Side-chain replacements in a minibinder against a DUF3194 protein

The starting design was a 79-residue minibinder that lay along an exposed strand of its target, the DUF3194 domain-containing protein from a Thermoprotei archaeon.

Starting design: NRFAFAERPGALRAVRVNDDGTVTVSLVFLMASDAPADSVPARPDKEYERRADGSIVIELELEADGETRRATYVLPPPQ

Target: MGARRLARVSGLPREKLVELSSWLAEKIEELVERRWGGRVELVEVRVDISDEWPHVVEAEVNVRLKHPRRGAGDELDRILEEAFKEFMRKASEEGLRPVG

Folding the sequences together gives this model.
């Protein structure tokens, strides 16, 4: 038995990763707008998906309500949970599965 | 100025309410496609450990407000 040359695992094409990250960012923005509508003063969403397999998905969401209120953090967390579930379905179309 | 880490399987999460009333949520998680047999991760800028059974161990970090949380993931051996 001779040494076998190992091949590096390629990730998804960059264009697909950008489509997925953009989709997730847009979904988050949509859900925030639906939940709070005109009560939102600021929404900033950043989503990045690493180029290399296995892919690291990072999201950062900043929301400022015109009138701060108790529990807004919990509400935003639930919005992200919903977006994450939909993202998992979308990503599965490209063969990606969550790890862990 | 407070923050809280929220943890669930497969993801690192932090929630912070900033002094100006802005709410920040950060999330990090790992996704993978199936890999061909005898393949290795293409992660030259990431550390990983390959176990004797072929499984791959990866550590993720989430940094919020000067604090770092880590989670360890084990991917099954490539088929």
């Amino acid at each position: 038995m001779g040494a076998r040359r190992l091949a590096r695992v390629s990730g998804l094409p960059r264009e697909k990763l950008v489509e997925l990250s953009s989709w997730l960012a847009e979904k988050i923005e949509e859900l925030v707008e639906r939940r709070w509508g005109g009560r939102v003063e600021l929404v900033e969403v950043r989503v990045d998906i690493s180029d290399e397999w296995p892919h690291v998905v990072e999201a950062e969401v900043n929301v400022r309500l015109k009138h701060p209120r108790r529990g807004a953090g919990d509400e935003l967390d639930r919005i992200l949970e919903e977006a994450f579930k939909e993202f998992m379905r979308k990503a599965s179309e490209e063969g990606l599965r969550p790890v862990g | 100025n407070r923050f809280a880490f929220a943890e669930r399987p497969g993801a690192l999460r932090a929630v912070r309410v900033n002094d100006d009333g802005t709410v920040t949520v950060s999330l990090v998680f790992l996704m993978a496609s199936d890999a061909p047999a005898d393949s290795v991760p293409a992660r030259p800028d990431k550390e990983y450990e390959r176990r004797a059974d072929g499984s791959i161990v990866i550590e993720l970090e989430l940094e919020a407000d000067g604090e770092t949380r880590r989670a360890t993931y084990v991917l099954p051996p490539p088929q």

Every structure and binding effect described here was computed, not measured.

The binder's third strand paired with the target's, with V23, V25, L27, F29 and M31 making backbone hydrogen bonds to target V63, V61, A59, V57 and H55. Side chains on that face reached target helix residues, including L76, L80, F84 and F87. The following binder loop met the target's N-terminal segment and, together with strands 5 and 6, gathered around target W53. Each variant was built on the incumbent, the best design so far. Residues below are the binder's unless assigned to the target.

1. After L30Y and S33F, predicted affinity was lower than the incumbent's. L30, on strand 3, had rested against target P54, V56 and V99, while S33, just into the loop, had hydrogen-bonded to target W53. The variant could not be placed reliably. Either aromatic ring may have crowded its site, and phenylalanine also lacks serine's hydroxyl.

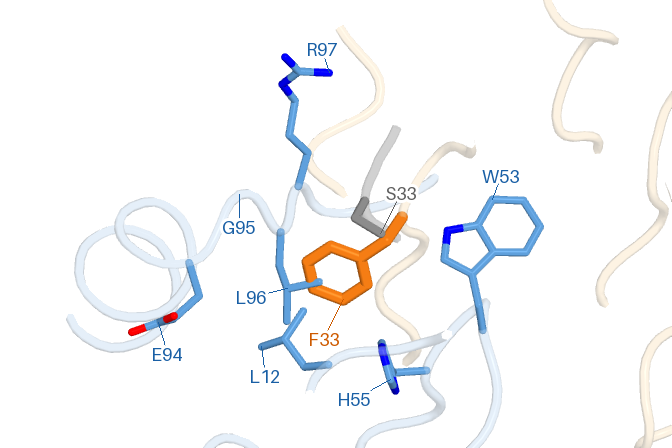
S33F laid onto the earlier pose near target W53, H55 and L96, with the old side chain gray, the new one orange and target residues blue. Throughout, dashed lines are the polar contacts of just the one model drawn; the description keeps to bonds found in a majority of the models.

2. With M31S and I56V, modelled binding deteriorated sharply. M31 had reached from strand 3 in among target V57, F87, A91, L96, R97 and P98, and I56 on strand 5 had touched target W53. No dependable pose emerged. Serine probably left the methionine's largely nonpolar pocket unfilled, although shortening I56 may have contributed.

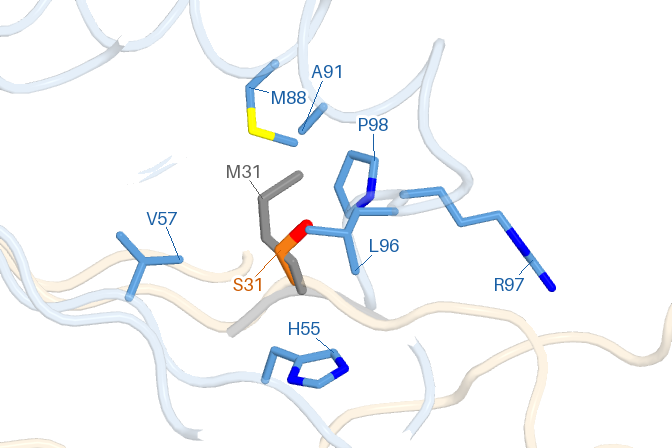
M31S among target V57, A91, L96 and P98.

3. Judged against the incumbent, the S33K and D38F variant's predicted hold was far looser. Both sites lay in the loop, where S33 had hydrogen-bonded to target W53 and D38 had formed a salt bridge with target R4. The new arrangement was uncertain, but adding a positive charge and removing a negative one plausibly suited the target's arginine-rich N-terminus poorly.

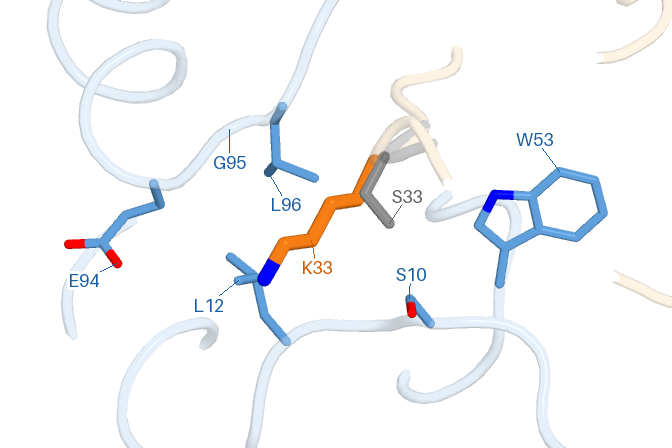
S33K near target S10, L12 and W53.

4. V23W with A32W was computed to be about equivalent to the incumbent and was not kept. Both ends of strand 3 retained their backbone bonds. W23 touched target G73 as well as L76, and W32 stayed on target W53 while trading target P54 for V99. The loop lost contacts with target R8 and V9, perhaps offsetting the added surface.

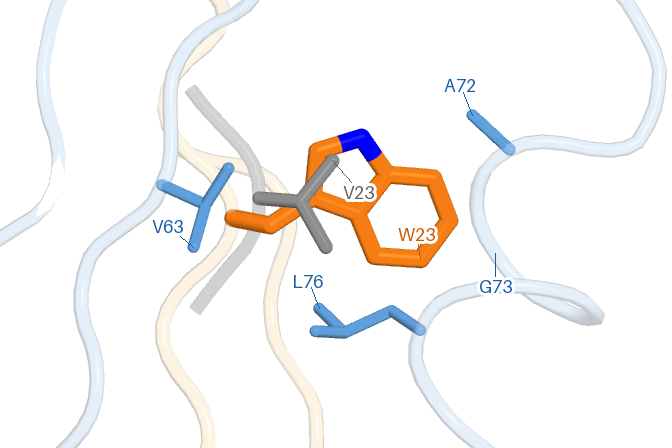
V23W beside target V63, G73 and L76.

5. As for R8A and V40I, this variant was predicted to bind much like the incumbent, which stayed. On strand 1, A8 gave up the arginine's contact with target F84, while neighboring E7 met target K85 and M88. In the loop, I40 lay against target W53 instead of pairing with the backbone of target A7 and V9. The new contacts may have compensated for the old.

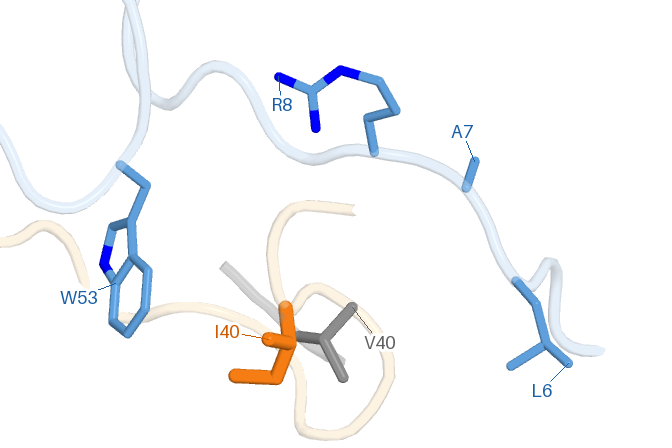
V40I with target L6, A7, R8 and W53.

6. After V28F and L30S, predicted affinity was much lower. On strand 3, V28 had leaned on target E58, and L30 had bridged target P54, V56 and V99. The variant had no trustworthy pose. Serine would cover that nonpolar patch poorly, though the extra bulk at position 28 could also have been responsible.

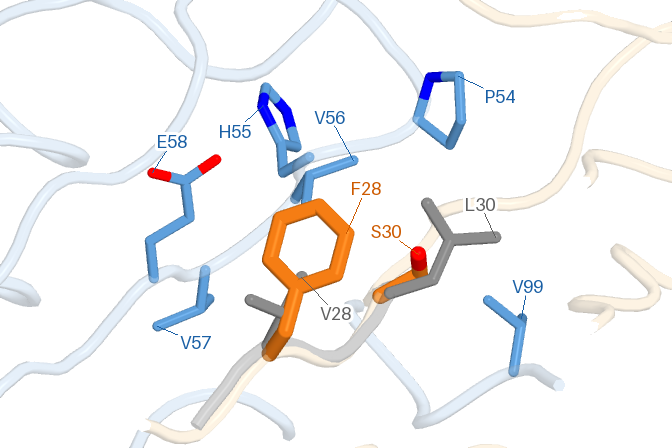
L30S and V28F with target P54, V56, E58 and V99.

7. With F29A and V40A, modelled binding held roughly steady, and the incumbent remained. A29 kept its strand pairing and its contact with target F84 but no longer packed against target V57 or F87. A40 only grazed target V9. Fresh contacts from A11, R13 and V15 to the target helix may explain why losing so large a ring was tolerated.

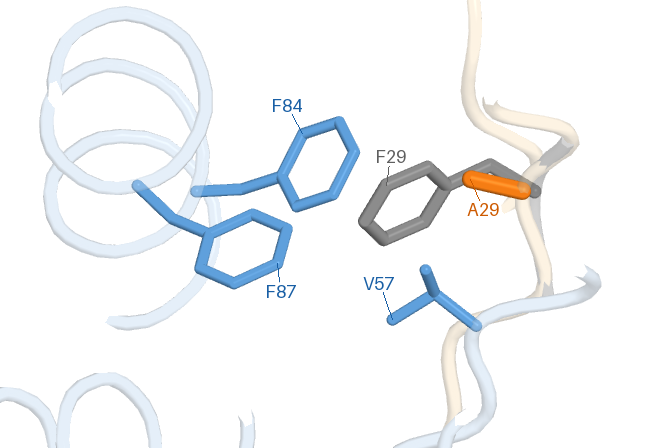
F29A facing target V57, F84 and F87.

8. Against the incumbent, the T22M and D38V variant's expected hold was looser. At the start of strand 3, M22 spread across target L42, N62, V63 and R64 but lacked threonine's hydrogen bond to that arginine. V38 lost the loop's salt bridge to target R4 and found no lasting substitute. Broader packing apparently did not repay the lost polar interactions.

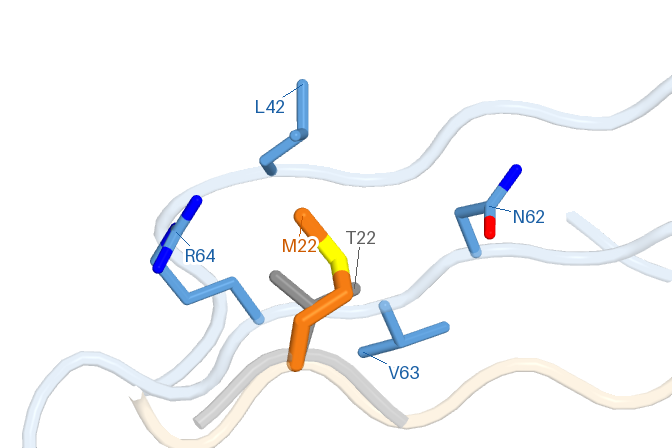
T22M against target L42, N62, V63 and R64.

9. S26I with L27V gave stronger predicted binding than the incumbent, and both replacements were carried forward. Midway along strand 3, S26 had only brushed the target, whereas I26 lay against target E58 and E60. V27 kept the backbone bond to target A59 and gained target F84. Beta-branched residues favor strands, so the pair may have steadied the pairing as well as adding contact.

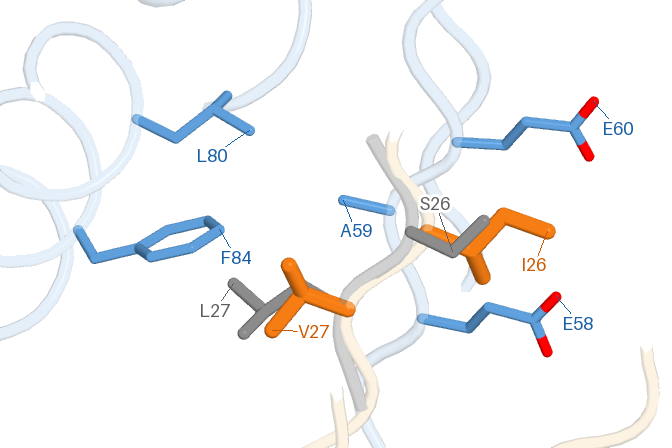
L27V and S26I with target E58, A59, E60 and F84.

10. As for D20Y and L75F, the variant was predicted to bind far more loosely than the new incumbent. Loop residue D20 had by then been only marginally in contact with target R64, while L75 on strand 6 had sat against target W53 and V99. No reliable complex was obtained. A rigid ring may have fitted poorly at position 75, but its effect was not separated from the tyrosine's.

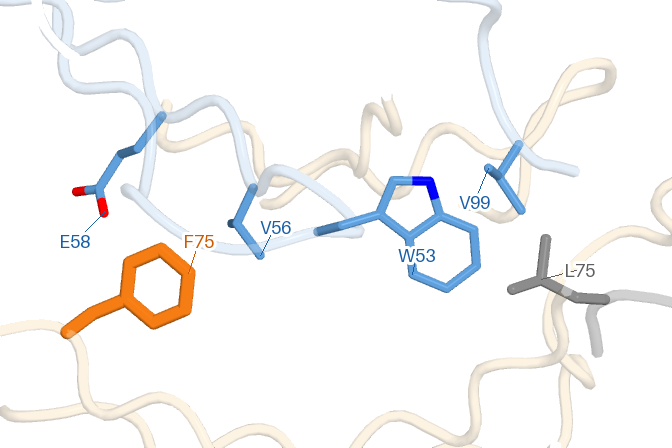
L75F laid onto the earlier pose near target W53, V56 and V99.

11. After A42N and L75I, predicted affinity was higher, and this variant became the incumbent. In the loop, A42 had simply touched target E52; N42 hydrogen-bonded to it and also reached target R8. I75 added target P54 to its contacts with target W53 and V99, and R43 gained hydrogen bonds to target R8 and P54. An amide seemed to suit the charged patch, and a branched aliphatic group the nonpolar one.

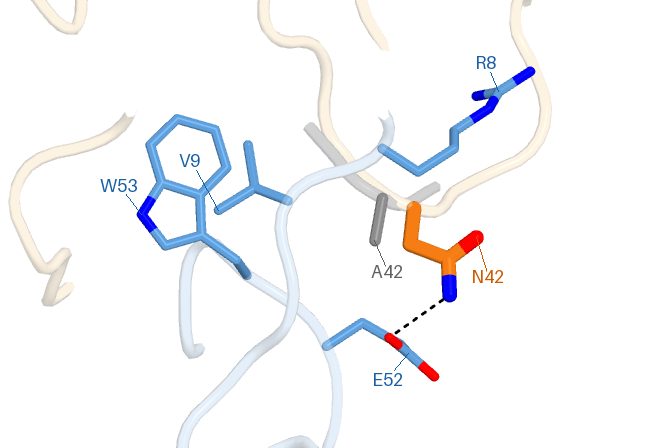
A42N near target R8, E52 and W53.

12. With D45L and I75Q, computed binding deteriorated greatly. L45 could not maintain the loop's salt bridge to target R8, and Q75 lost its footing on target W53, P54 and V99. The side-chain hydrogen bond from S33 to target W53 also disappeared. The likely trouble was a double mismatch, with a hydrocarbon offered to a charge and an amide to a nonpolar surface.

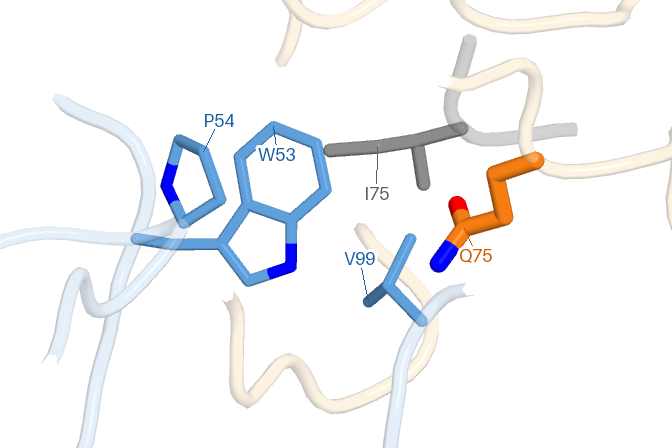
I75Q with target W53, P54 and V99.

13. Compared with the incumbent, the V40L and L60I variant had a looser predicted hold. L40 reproduced valine's contacts, but I60 on strand 5 scarcely reached target V56, where leucine had packed. The loop also shifted, and R43 and D45 lost their bonds to target R8. Both replacements preserved hydrophobicity, which suggested that shape mattered too.

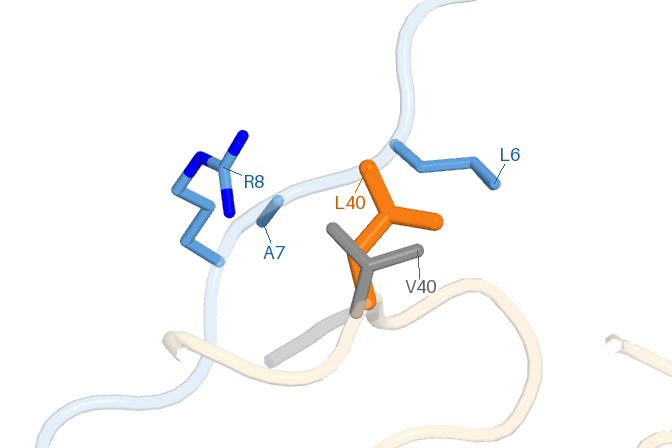
V40L alongside target L6, A7 and R8.

14. A32V with S39M gave weaker modelled binding than the incumbent. V32 added packing against target R97 and V99, and loop residue M39 reached target A7, S10 and W53, where serine had made little contact. However, D38 and V40 both lost backbone bonds to target A7. The larger side chains may have gained surface at the expense of the loop's pairing.

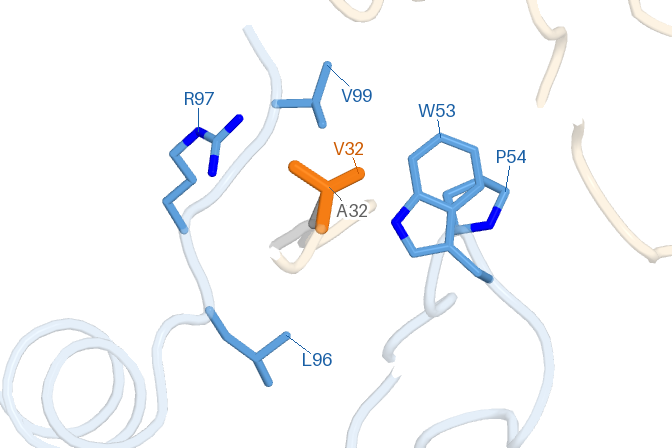
A32V among target W53, P54, R97 and V99.

15. As for A35D and K46R, the variant was expected to bind more loosely. A35 had nestled against target V9 and W53, but D35 made no persistent contact, nor did loop position 46 in either form. L30 also slipped off target P54 and V56. A carboxylate was probably unwelcome beside these nonpolar groups, although it was not tested alone.

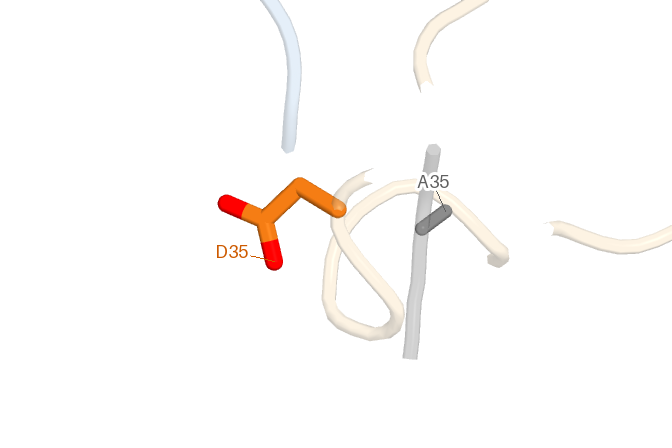
A35D with the old binder laid onto the new pose and no target residue close enough to draw.

16. After A35V and S39A, predicted affinity was about the same, and neither replacement was kept. V35 retained alanine's contacts with target V9 and W53, and A39 settled onto target V9. A few contacts lapsed elsewhere, including the S33 side-chain bond to target W53. These loop positions appeared to accept small nonpolar residues without net benefit.

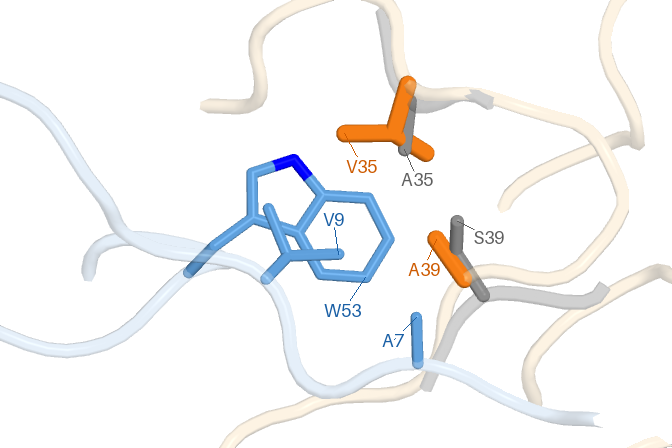
A35V and S39A beside target A7, V9 and W53.

17. Judged against the incumbent, the V40T and R43L variant's computed hold was far looser. Though similar to valine in shape, T40 no longer engaged target L6 through V9. L43 touched target P54 but lost the hydrogen bonds to target R8 and P54. A35 and D38 also shed contacts, suggesting that the loop had largely released the target's N-terminal segment.

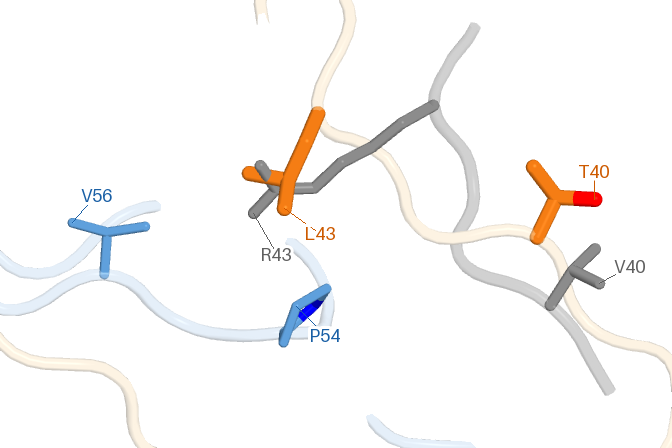
R43L and V40T with target P54 and V56, the old binder laid onto the new pose.

18. A32K with Y48L was predicted to bind more weakly than the incumbent. K32 kept its backbone bond to target R97 but exchanged target P54 for V99, and loop residue L48 lost tyrosine's faint contact with target R8. M31 withdrew from target V57 and A91. Since tryptophan had been tolerated at position 32, a positive charge near target R97 seemed a likelier problem than size alone.

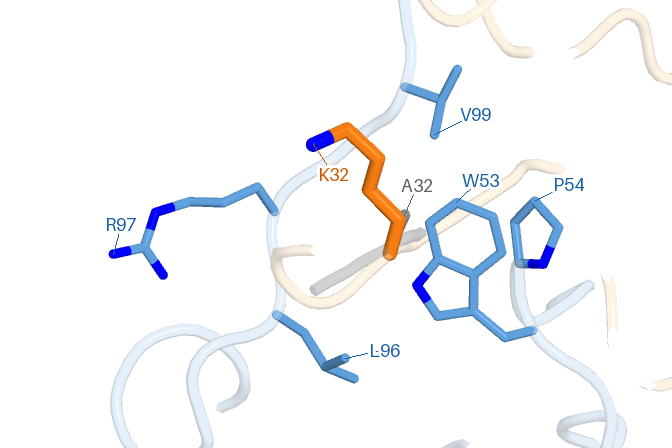
A32K near target W53, P54, R97 and V99.

The best design was variant 11, which carried S26I, L27V, A42N and L75I. It was predicted to bind far better than the starting design, and its interface was modelled with confidence.

Final design: NRFAFAERPGALRAVRVNDDGTVTVIVVFLMASDAPADSVPNRPDKEYERRADGSIVIELELEADGETRRATYVIPPPQ

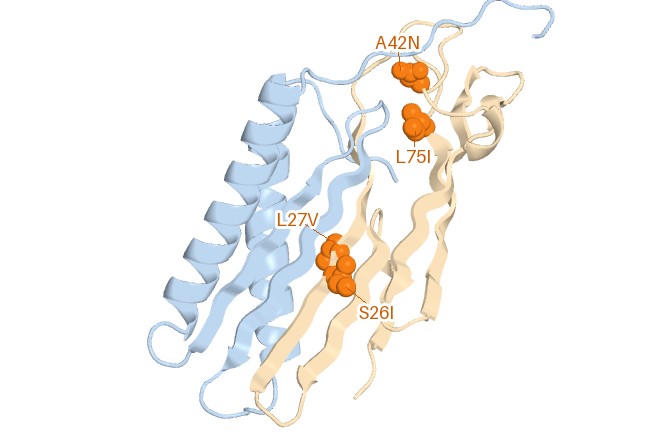
The final complex, with the target pale blue, the binder pale orange and the side chains changed by S26I, L27V, A42N and L75I as orange spheres.

Because replacements came in pairs, preferences at single positions remain inferences. The predictions favor a binder whose residues 23 to 32 form a strand paired with the target's backbone, with beta-branched residues at 26 and 27. They favor leucine at 30 and a long nonpolar side chain at 31, in the pocket lined by target V57, F87, A91 and L96. The ring at 29 appeared less important. Around target W53, P54, V56 and V99, they favor aliphatic residues at 56, 58, 60 and 75, with isoleucine at 75 in the best design.

In the loop, the predictions favor a small nonpolar residue at 35, serine at 33, aspartate at 38 and valine at 40, although position 40 accepted isoleucine or alanine in the starting design. They also favor polar residues at 42, 43 and 45 to engage target R8, E52 and the backbone of target P54. The changes to avoid are those that accompanied predicted losses: serine at 30 or 31, aromatic rings at 30 or 75, bulky residues at 33, charges at 32 or 35, and polar groups at 40 or 75. Extra packing brought no predicted gain where the loop gave up its backbone bonds to the target.